Mutating a minibinder against a SnoaL-like domain-containing protein

Target sequence: MDPKAEAEDIHQRREGKTSKSTAANNKAIVLEAIETLFNKRDYAAAERFWSPNYIQHSAHIAPGRDGLFGLVKSPPDTLNYEHDMIVAEGNLVIVHGRFSGSGAPTSWIAADILVMEEGVLAEHWDDTQDEATSVQSKSGNPMFGSSFPG

Starting binder: SDEEEKKLAIKMMEYIMENGKRKAEKFEKENPGNPEAVKKEKEYMEKFVKKIQILIDAVKSSS

Predicted structure:
């Protein structure tokens, strides 16, 4: 899809109410969904945040809500997610965050794109990378927050 | 303020796009014998970056 057509589609969806009110609601929903699923692991409570028709594009996650929830059940119960940026316009939300405590040697820095549909998470893309240390970093800037990992 | 938040959001989204592009370049360097996997990774990243650019443009045009 060309970017201009997709941008026009987002703009048109604003007409029934202000885009700032919708975007603020969508940000809050995404943060609560992430907290409920990844940090609390309350799968019953988390289920209603995701569409029954949830579409997954990540190569590492099985389809649907069952695929996502199954992925979260694999790591130890020390898995933790924290975000350092969330932005929304229309039905798009982008959140940038860190998964720690997975049992892997490094934390993961993730950028997640979510398409919202009537207050639920309907579609997802991601990009996930190992968190660089100060020695590994070519830029000299941390990937997450304001400091490098220990 | 709204303008400072917009600028920070745009800067962070540009960082996310740049980070993704570097990952795709690294994948290509690490997998020279697997052109199909490299093609798939590049195509995924192009779609990912386009969606971020759409949101950048929308944020710039909102008041």
């Amino acid at each position: 899809m060309d970017p201009k057509a997709e941008a026009e589609d987002i703009h048109q969806r604003r007409e029934g109410k202000t885009s700032k009110s919708t975007a603020a609601n969508n940000k809050a929903i995404v943060l609560e969904a992430i907290e409920t699923l990844f940090n609390k692991r309350d799968y019953a409570a988390a289920e209603r945040f995701w569409s029954p028709n949830y579409i997954q594009h990540s190569a590492h996650i099985a389809p649907g809500r069952d695929g996502l929830f199954g992925l979260v059940k694999s790591p130890p119960d020390t898995l933790n997610y924290e975000h350092d940026m969330i932005v929304a316009e229309g039905n798009l939300v982008i959140v940038h965050g860190r998964f720690s405590g997975s049992g892997a040697p490094t934390s993961w820095i993730a950028a997640d794109i979510l398409v919202m549909e009537e207050g639920v998470l309907a579609e997802h893309w991601d990009d996930t990378q190992d968190e660089a240390t100060s020695v590994q970093s070519k830029s000299g800037n941390p990937m997450f927050g304001s400091s490098f990992p220990g | 303020s709204d303008e400072e938040e917009k600028k920070l959001a745009i800067k962070m989204m540009e960082y996310i796009m740049e980070n993704g592009k570097r990952k795709a370049e690294k994948f290509e360097k690490e997998n020279p014998g697997n052109p199909e996997a490299v093609k798939k990774e590049k195509e995924y990243m192009e779609k990912f970056v386009k969606k971020i650019q759409i949101l950048i443009d929308a944020v710039k045009s909102s008041s």

All structures and binding outcomes here are computed predictions, not laboratory measurements.

1. How does N19D affect binding compared with the parent, the best design so far? Result: The variant is predicted to fall far short, and the starting design stays. Binder Asn19, in the first helix, hydrogen-bonds through its backbone to target Gln129. With Asp, the binder cannot be placed reliably. Since Asp keeps that backbone, the likelier problem is its negative charge near target Asp127.

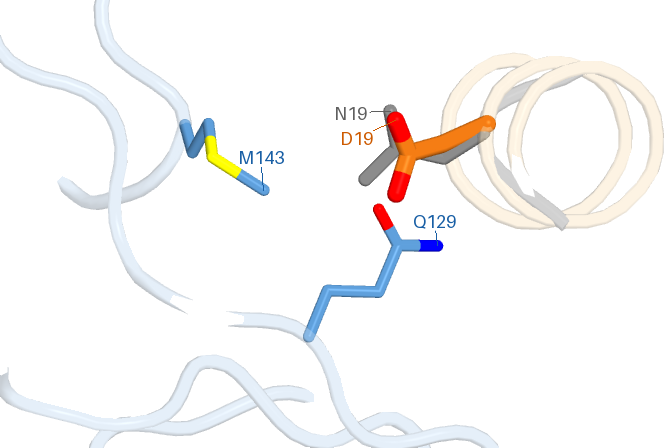
N19D near target Gln129 and Met143, with the variant laid onto the parent's pose, the old side chain gray, the new one orange and target residues blue. Each close-up shows one of several predicted models, with close polar atoms joined by dashes; the text goes by what most predictions agree on, which may be fewer bonds.

2. Is binding impaired by K42F? Result: Yes, in the prediction, so it is dropped. Neither Lys nor Phe at this second-helix position touches the target consistently, yet the binder moves. Its Glu5 and Leu8 reach target Val87, while its Met13, Ile16 and Asn19 lose contacts with target Val87, His96 and Gln129, respectively. The effect appears to be indirect.

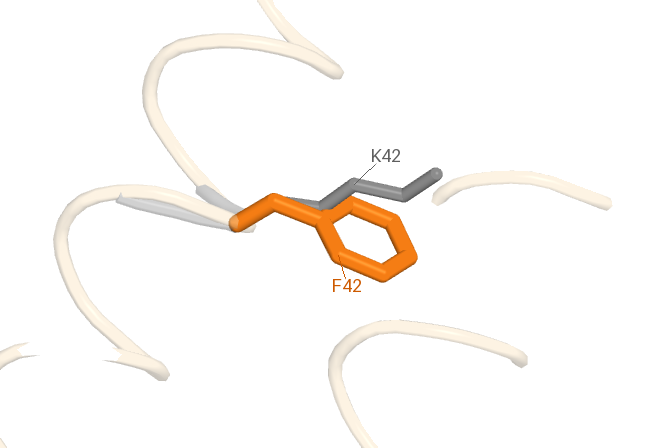
K42F, with the parent laid onto the new pose and no target residue close enough to draw.

3. What is the call on K51F: keep, cut or indifferent? Result: Cut; predicted binding worsens sharply. Binder Lys51, in the second helix, lies against target Ile113 and Trp125. Phe might seem a good partner for these nonpolar residues, but it yields no credible complex. A broad, rigid ring may not fit where a flexible chain does.

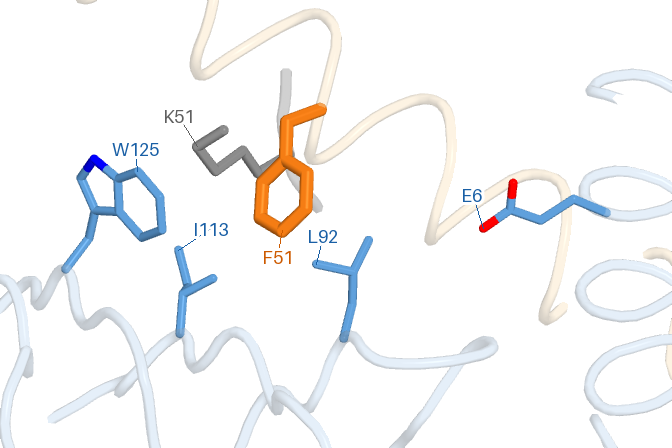
K51F with target Glu6, Leu92, Ile113 and Trp125.

4. Does L55G make this a weaker binder? Result: Yes, it is predicted to be much weaker, and the parent stays. Binder Leu55, in the second helix, covers target Val87, Glu89 and Ile94. The Gly variant finds no dependable position on the target. Gly removes the nonpolar side chain and favors helices poorly, and either could contribute.

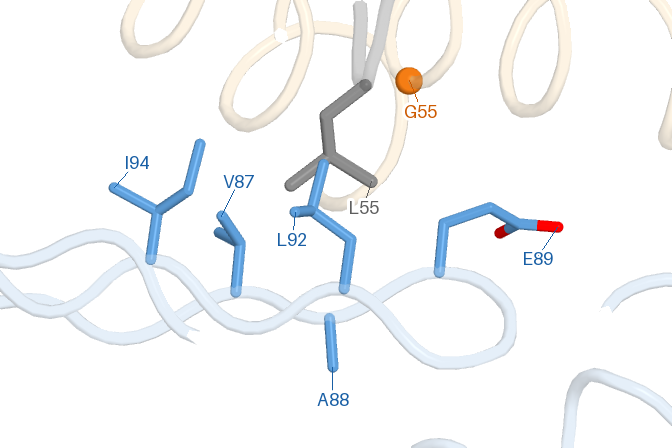
L55G with target Val87, Ala88, Glu89, Leu92 and Ile94.

5. S63Q would impair recognition of the target: true? Result: Not true; predicted recognition stays about level, and the parent is retained. Ser63, at the binder's tail, makes a backbone hydrogen bond to target Lys20, whereas Gln has no lasting contact. A bond from a loose chain end is probably worth little.

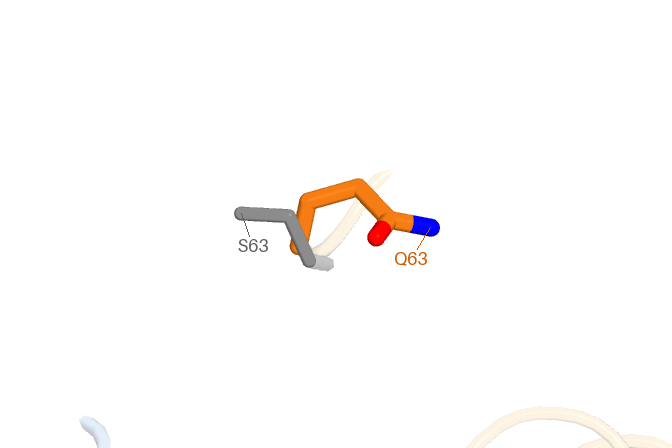
S63Q, with no target residue close enough to draw.

6. Does binding survive K51I intact? Result: Yes, and it is predicted to improve, making this variant the parent. Binder Ile51 keeps the contacts that Lys had with target Ile113 and Trp125 and adds Leu92. Binder Lys47 also settles against Trp125. A compact, branched side chain apparently fits this nonpolar patch better than the Phe ring.

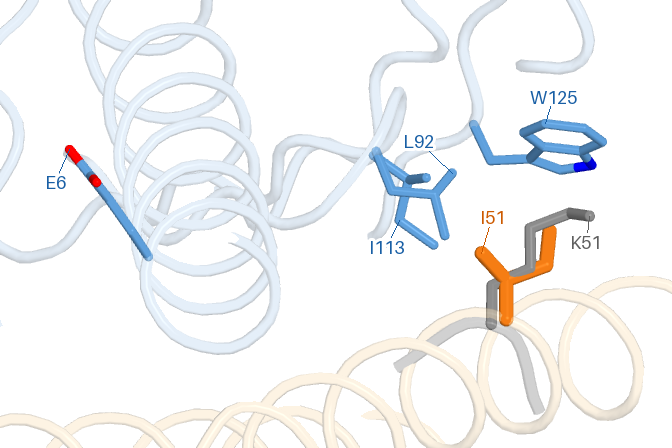
K51I with target Glu6, Leu92, Ile113 and Trp125.

7. How does M45I+F48S+I52M compare with the parent? Result: It is predicted to perform far worse and is discarded. In the parent's second helix, Met45 grazes target Asp127, Phe48 spans target Ala111, Ile113, Trp125, Asp126 and Asp127, and Ile52 meets target Ile94 and Ile113. The variant has no trustworthy docking. Replacing the central ring with small, polar Ser is the obvious suspect, though no mutation here is tested alone.

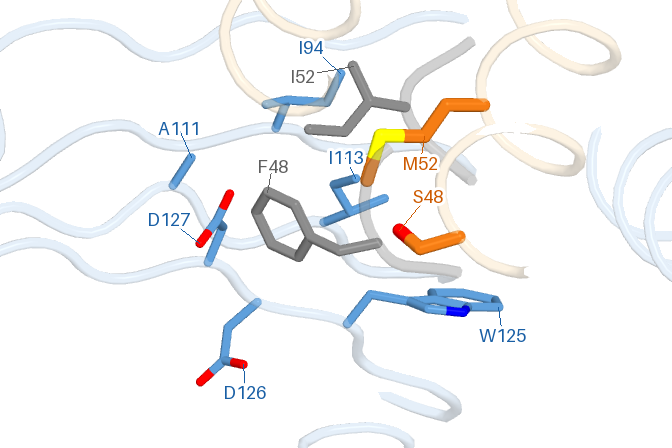
F48S and I52M with target Ile94, Ala111, Ile113, Trp125, Asp126 and Asp127.

8. Is binding impaired by A58R? Result: Not at all; predicted binding is enhanced, and Arg58 joins Ile51 in the new parent. Binder Ala58, late in the second helix, touches only target Glu89. Arg keeps that contact, lies along target Leu92, and hydrogen-bonds to target Asn91 and the Glu89 backbone. Binder Ile54 and Leu55 also gain Leu92. Arg's long stem and hydrogen-bonding tip seem to suit this mixed polar and nonpolar edge.

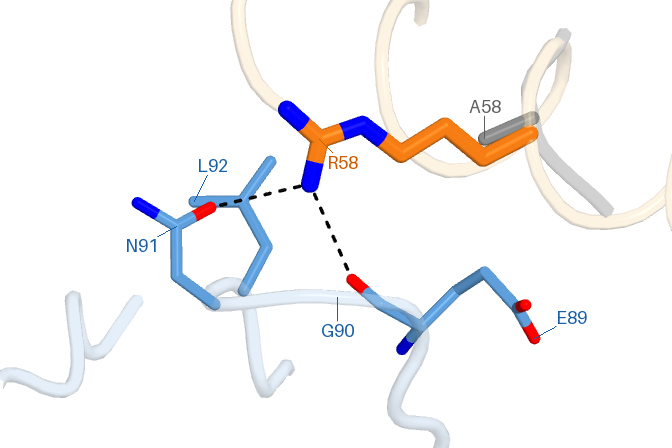
A58R with target Glu89, Gly90, Asn91 and Leu92.

9. Keep, cut or indifferent on Y15M+I54V+L55G? Result: Cut; computed binding worsens. In the binder's first helix, Tyr15 hydrogen-bonds to the target's Met143 backbone, while Met15 instead rests on target Met85 and His96. Binder position 54 trades target Leu92 for Ala7 and His11. Gly55 only brushes Leu92, where Leu covered Val87, Glu89, Leu92 and Ile94. Binder Ile51 and Arg58 lose Leu92 too. L55G is a plausible cause, given its earlier showing alone.

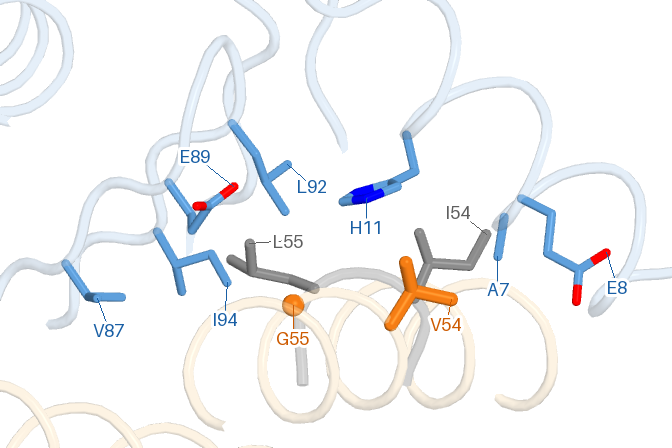
L55G and I54V with target Ala7, Glu8, His11, Val87, Glu89, Leu92 and Ile94.

10. Does Y44L+I52T+L55I make this a weaker binder? Result: Yes, far weaker by prediction, so the parent stands. Binder Tyr44, in the second helix, touches target His57, Ser58 and Trp125 and hydrogen-bonds to Asp126. Binder Ile52 and Leu55 share target Ile94. No convincing complex remains after the mutations. Leu lacks Tyr's hydroxyl, Thr brings polarity to a nonpolar patch, and Ile branches differently from Leu, but their effects cannot be separated.

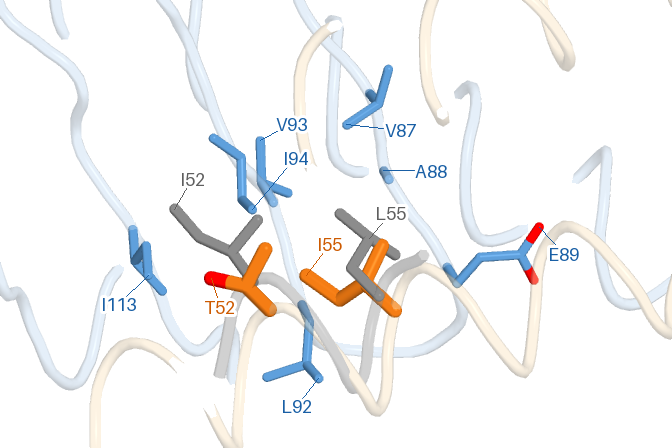
L55I and I52T with target Val87, Ala88, Glu89, Leu92, Val93, Ile94 and Ile113.

11. I16A would impair recognition of the target: true? Result: True; predicted recognition is severely impaired, and the mutation is dropped. Binder Ile16, midway along the first helix, sits against target His96 and Ala111. With Ala, the binder's placement becomes uncertain. Ala is comfortable in helices, so the likely cost is the lost nonpolar bulk against the target's strands.

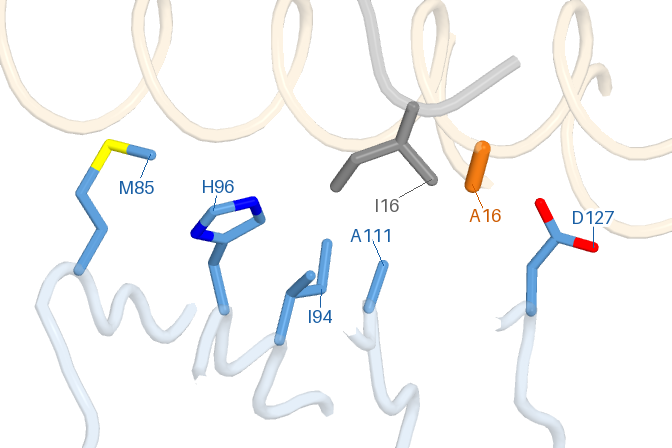
I16A with target Met85, Ile94, His96, Ala111 and Asp127.

12. Does binding survive E5D+M45A+I51D intact? Result: Yes, and it improves in the prediction, so all three pass into the new parent. Binder Asp5, early in the first helix, touches target Val87, where Glu had no stable partner. Binder Ala45 gives up Met's contact with target Asp127. Binder Asp51 leaves target Leu92 and Ile113 but stays against Trp125 and hydrogen-bonds to it, plausibly through the ring NH.

The whole binder also repositions. Its Lys6, Leu8 and Met12 gain target Glu89, Val87 and Ile94, respectively, while its Met13 loses Val87, Ile16 loses His96 and Asn19 loses Gln129. No single mutation can take the credit, but position 51 evidently need not be nonpolar.

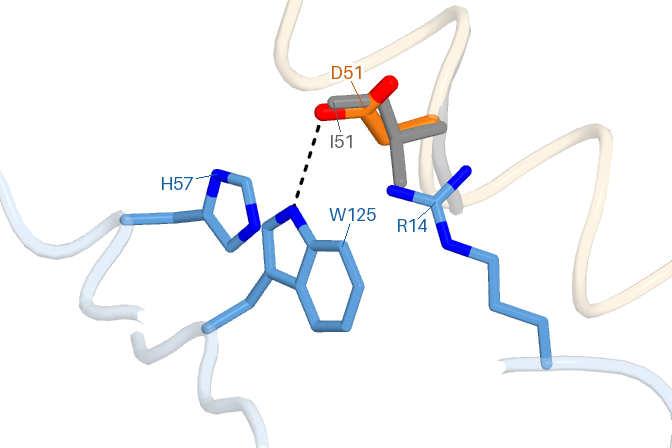
I51D with target Arg14, His57 and Trp125, the parent laid onto the new pose.

13. How does L8M affect the binder compared with the parent? Result: Its predicted binding roughly matches, so Leu stays. Both Leu and Met at this first-helix position rest against target Val87, and binder Met12 now reaches Val87 too. Two nonpolar side chains of similar size appear to serve equally well here.

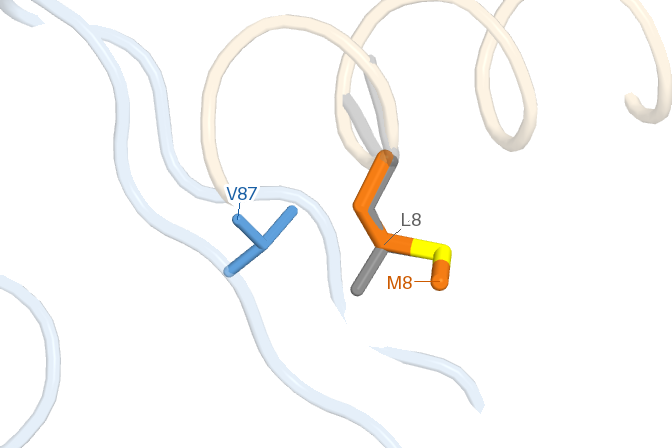
L8M with target Val87.

14. Is binding impaired by S63N? Result: No, it is predicted to be preserved, and the parent is unchanged. In the current arrangement, neither Ser nor Asn at the binder's last position holds a target contact. As with Gln earlier, a polar swap at the tail seems to matter little.

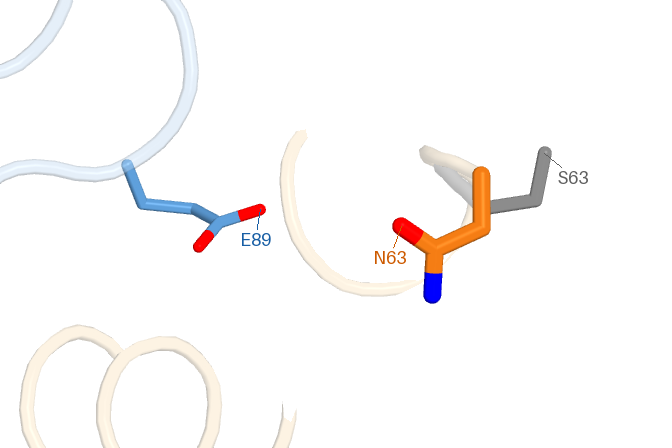
S63N with target Glu89.

15. Keep, cut or indifferent on Y15F+N19D+I52M? Result: Cut; modelled binding worsens. Binder Tyr15 touches target Ala111, whereas Phe only skims Gln129. Binder Asn19 now hydrogen-bonds to target Asp127; Asp19 bonds to Gln129 instead and leaves two negative charges close together. At binder position 52, Met keeps target Ile113 and adds Trp125, but binder Met12 loses target Met85 and Val95. Repulsion from Asp127 would fit the first variant too, although it is not isolated here.

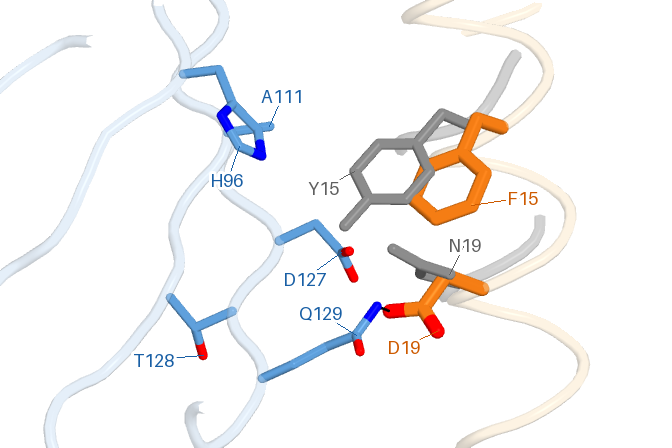
N19D and Y15F with target His96, Ala111, Asp127, Thr128 and Gln129.

16. Does Y15T make this a weaker binder? Result: No, predicted binding is essentially unchanged, and the parent stays. Binder Thr15 loses Tyr's contact with target Ala111, while neighboring binder Ile16 gains target Asp127. The ring therefore looks dispensable in this arrangement, which makes Y15F a less likely cause of the previous decline.

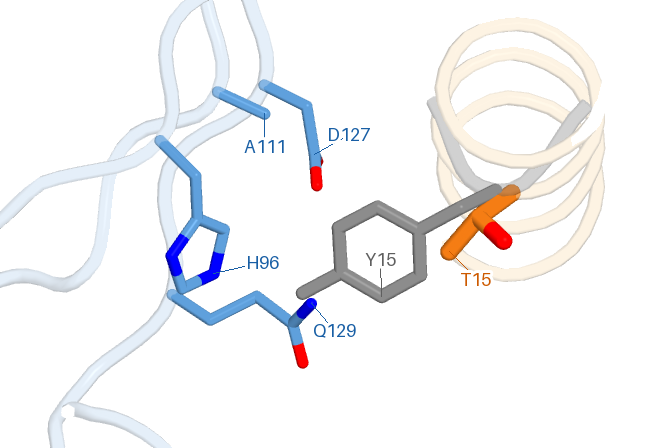
Y15T with target His96, Ala111, Asp127 and Gln129.

17. D2N+N19D+L55K would impair recognition of the target: true? Result: True; predicted recognition suffers greatly, and the variant is discarded. At the binder's front end, Asp2 touches target Lys20, while Asn only grazes Glu89. Binder Asp19 again replaces a hydrogen bond to target Asp127 with a like-charge encounter. Binder Lys55 keeps Leu's contacts with target Leu92 and Trp125 but brings a charge to a nonpolar surface. Either new charge could be costly.

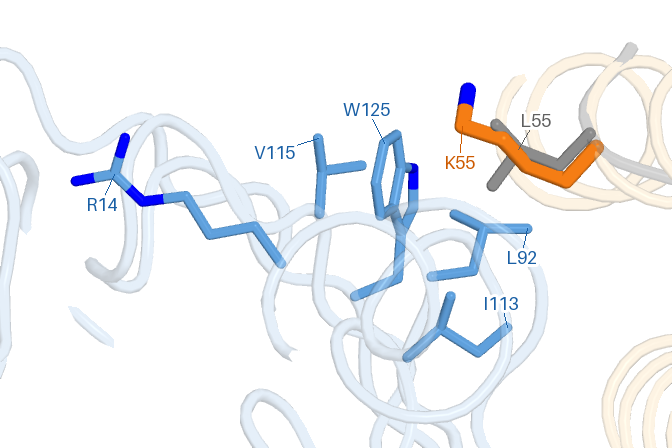
L55K with target Arg14, Leu92, Ile113, Val115 and Trp125.

The best design overall is variant 12, which differs from the start by E5D+M45A+K51D+A58R. It is predicted to bind far better than the starting binder, with a confidently modelled interface.

Final binder: SDEEDKKLAIKMMEYIMENGKRKAEKFEKENPGNPEAVKKEKEYAEKFVKDIQILIDRVKSSS

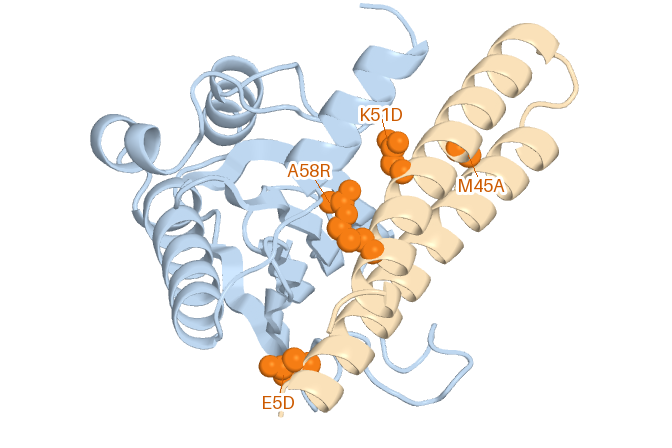
The whole final complex, with the target pale blue, the binder pale orange and side chains that differ from the start as orange spheres.

The predictions favor two helices laying nonpolar side chains across the target's strands. In the final design, binder Leu8, Met12, Met13 and Ile16 together cover target Met85, Val87, Leu92, Ile94, Val95, Ala111 and Ile113. Binder Phe48, Ile52 and Leu55 cover target Trp125, Ile113 and Leu92. Single mutations argue for keeping bulk at 16 and 55, while the case for 48 and 52 rests on contacts and combined mutations.

Around this core, the predictions favor matched polar partners: binder Asn19 and positively charged Lys23 facing target Asp127, and binder Tyr44 hydrogen-bonding to the backbone of target His57 and Ala59. Position 51 does well with a compact side chain beside target Trp125, either Ile or, alongside E5D+M45A, Asp. Arg58 helps when introduced at the target's Glu89 to Leu92 edge, although those contacts do not persist in the final arrangement. Binder position 8 accepts Met, 15 accepts Thr, and 63 accepts Gln or Asn.

The predictions disfavor Asp at binder position 19, Ala at 16, Gly at 55 and Phe at 51. They also disfavor Phe at 42, a reminder that a position with no steady target contact can still change how the binder sits.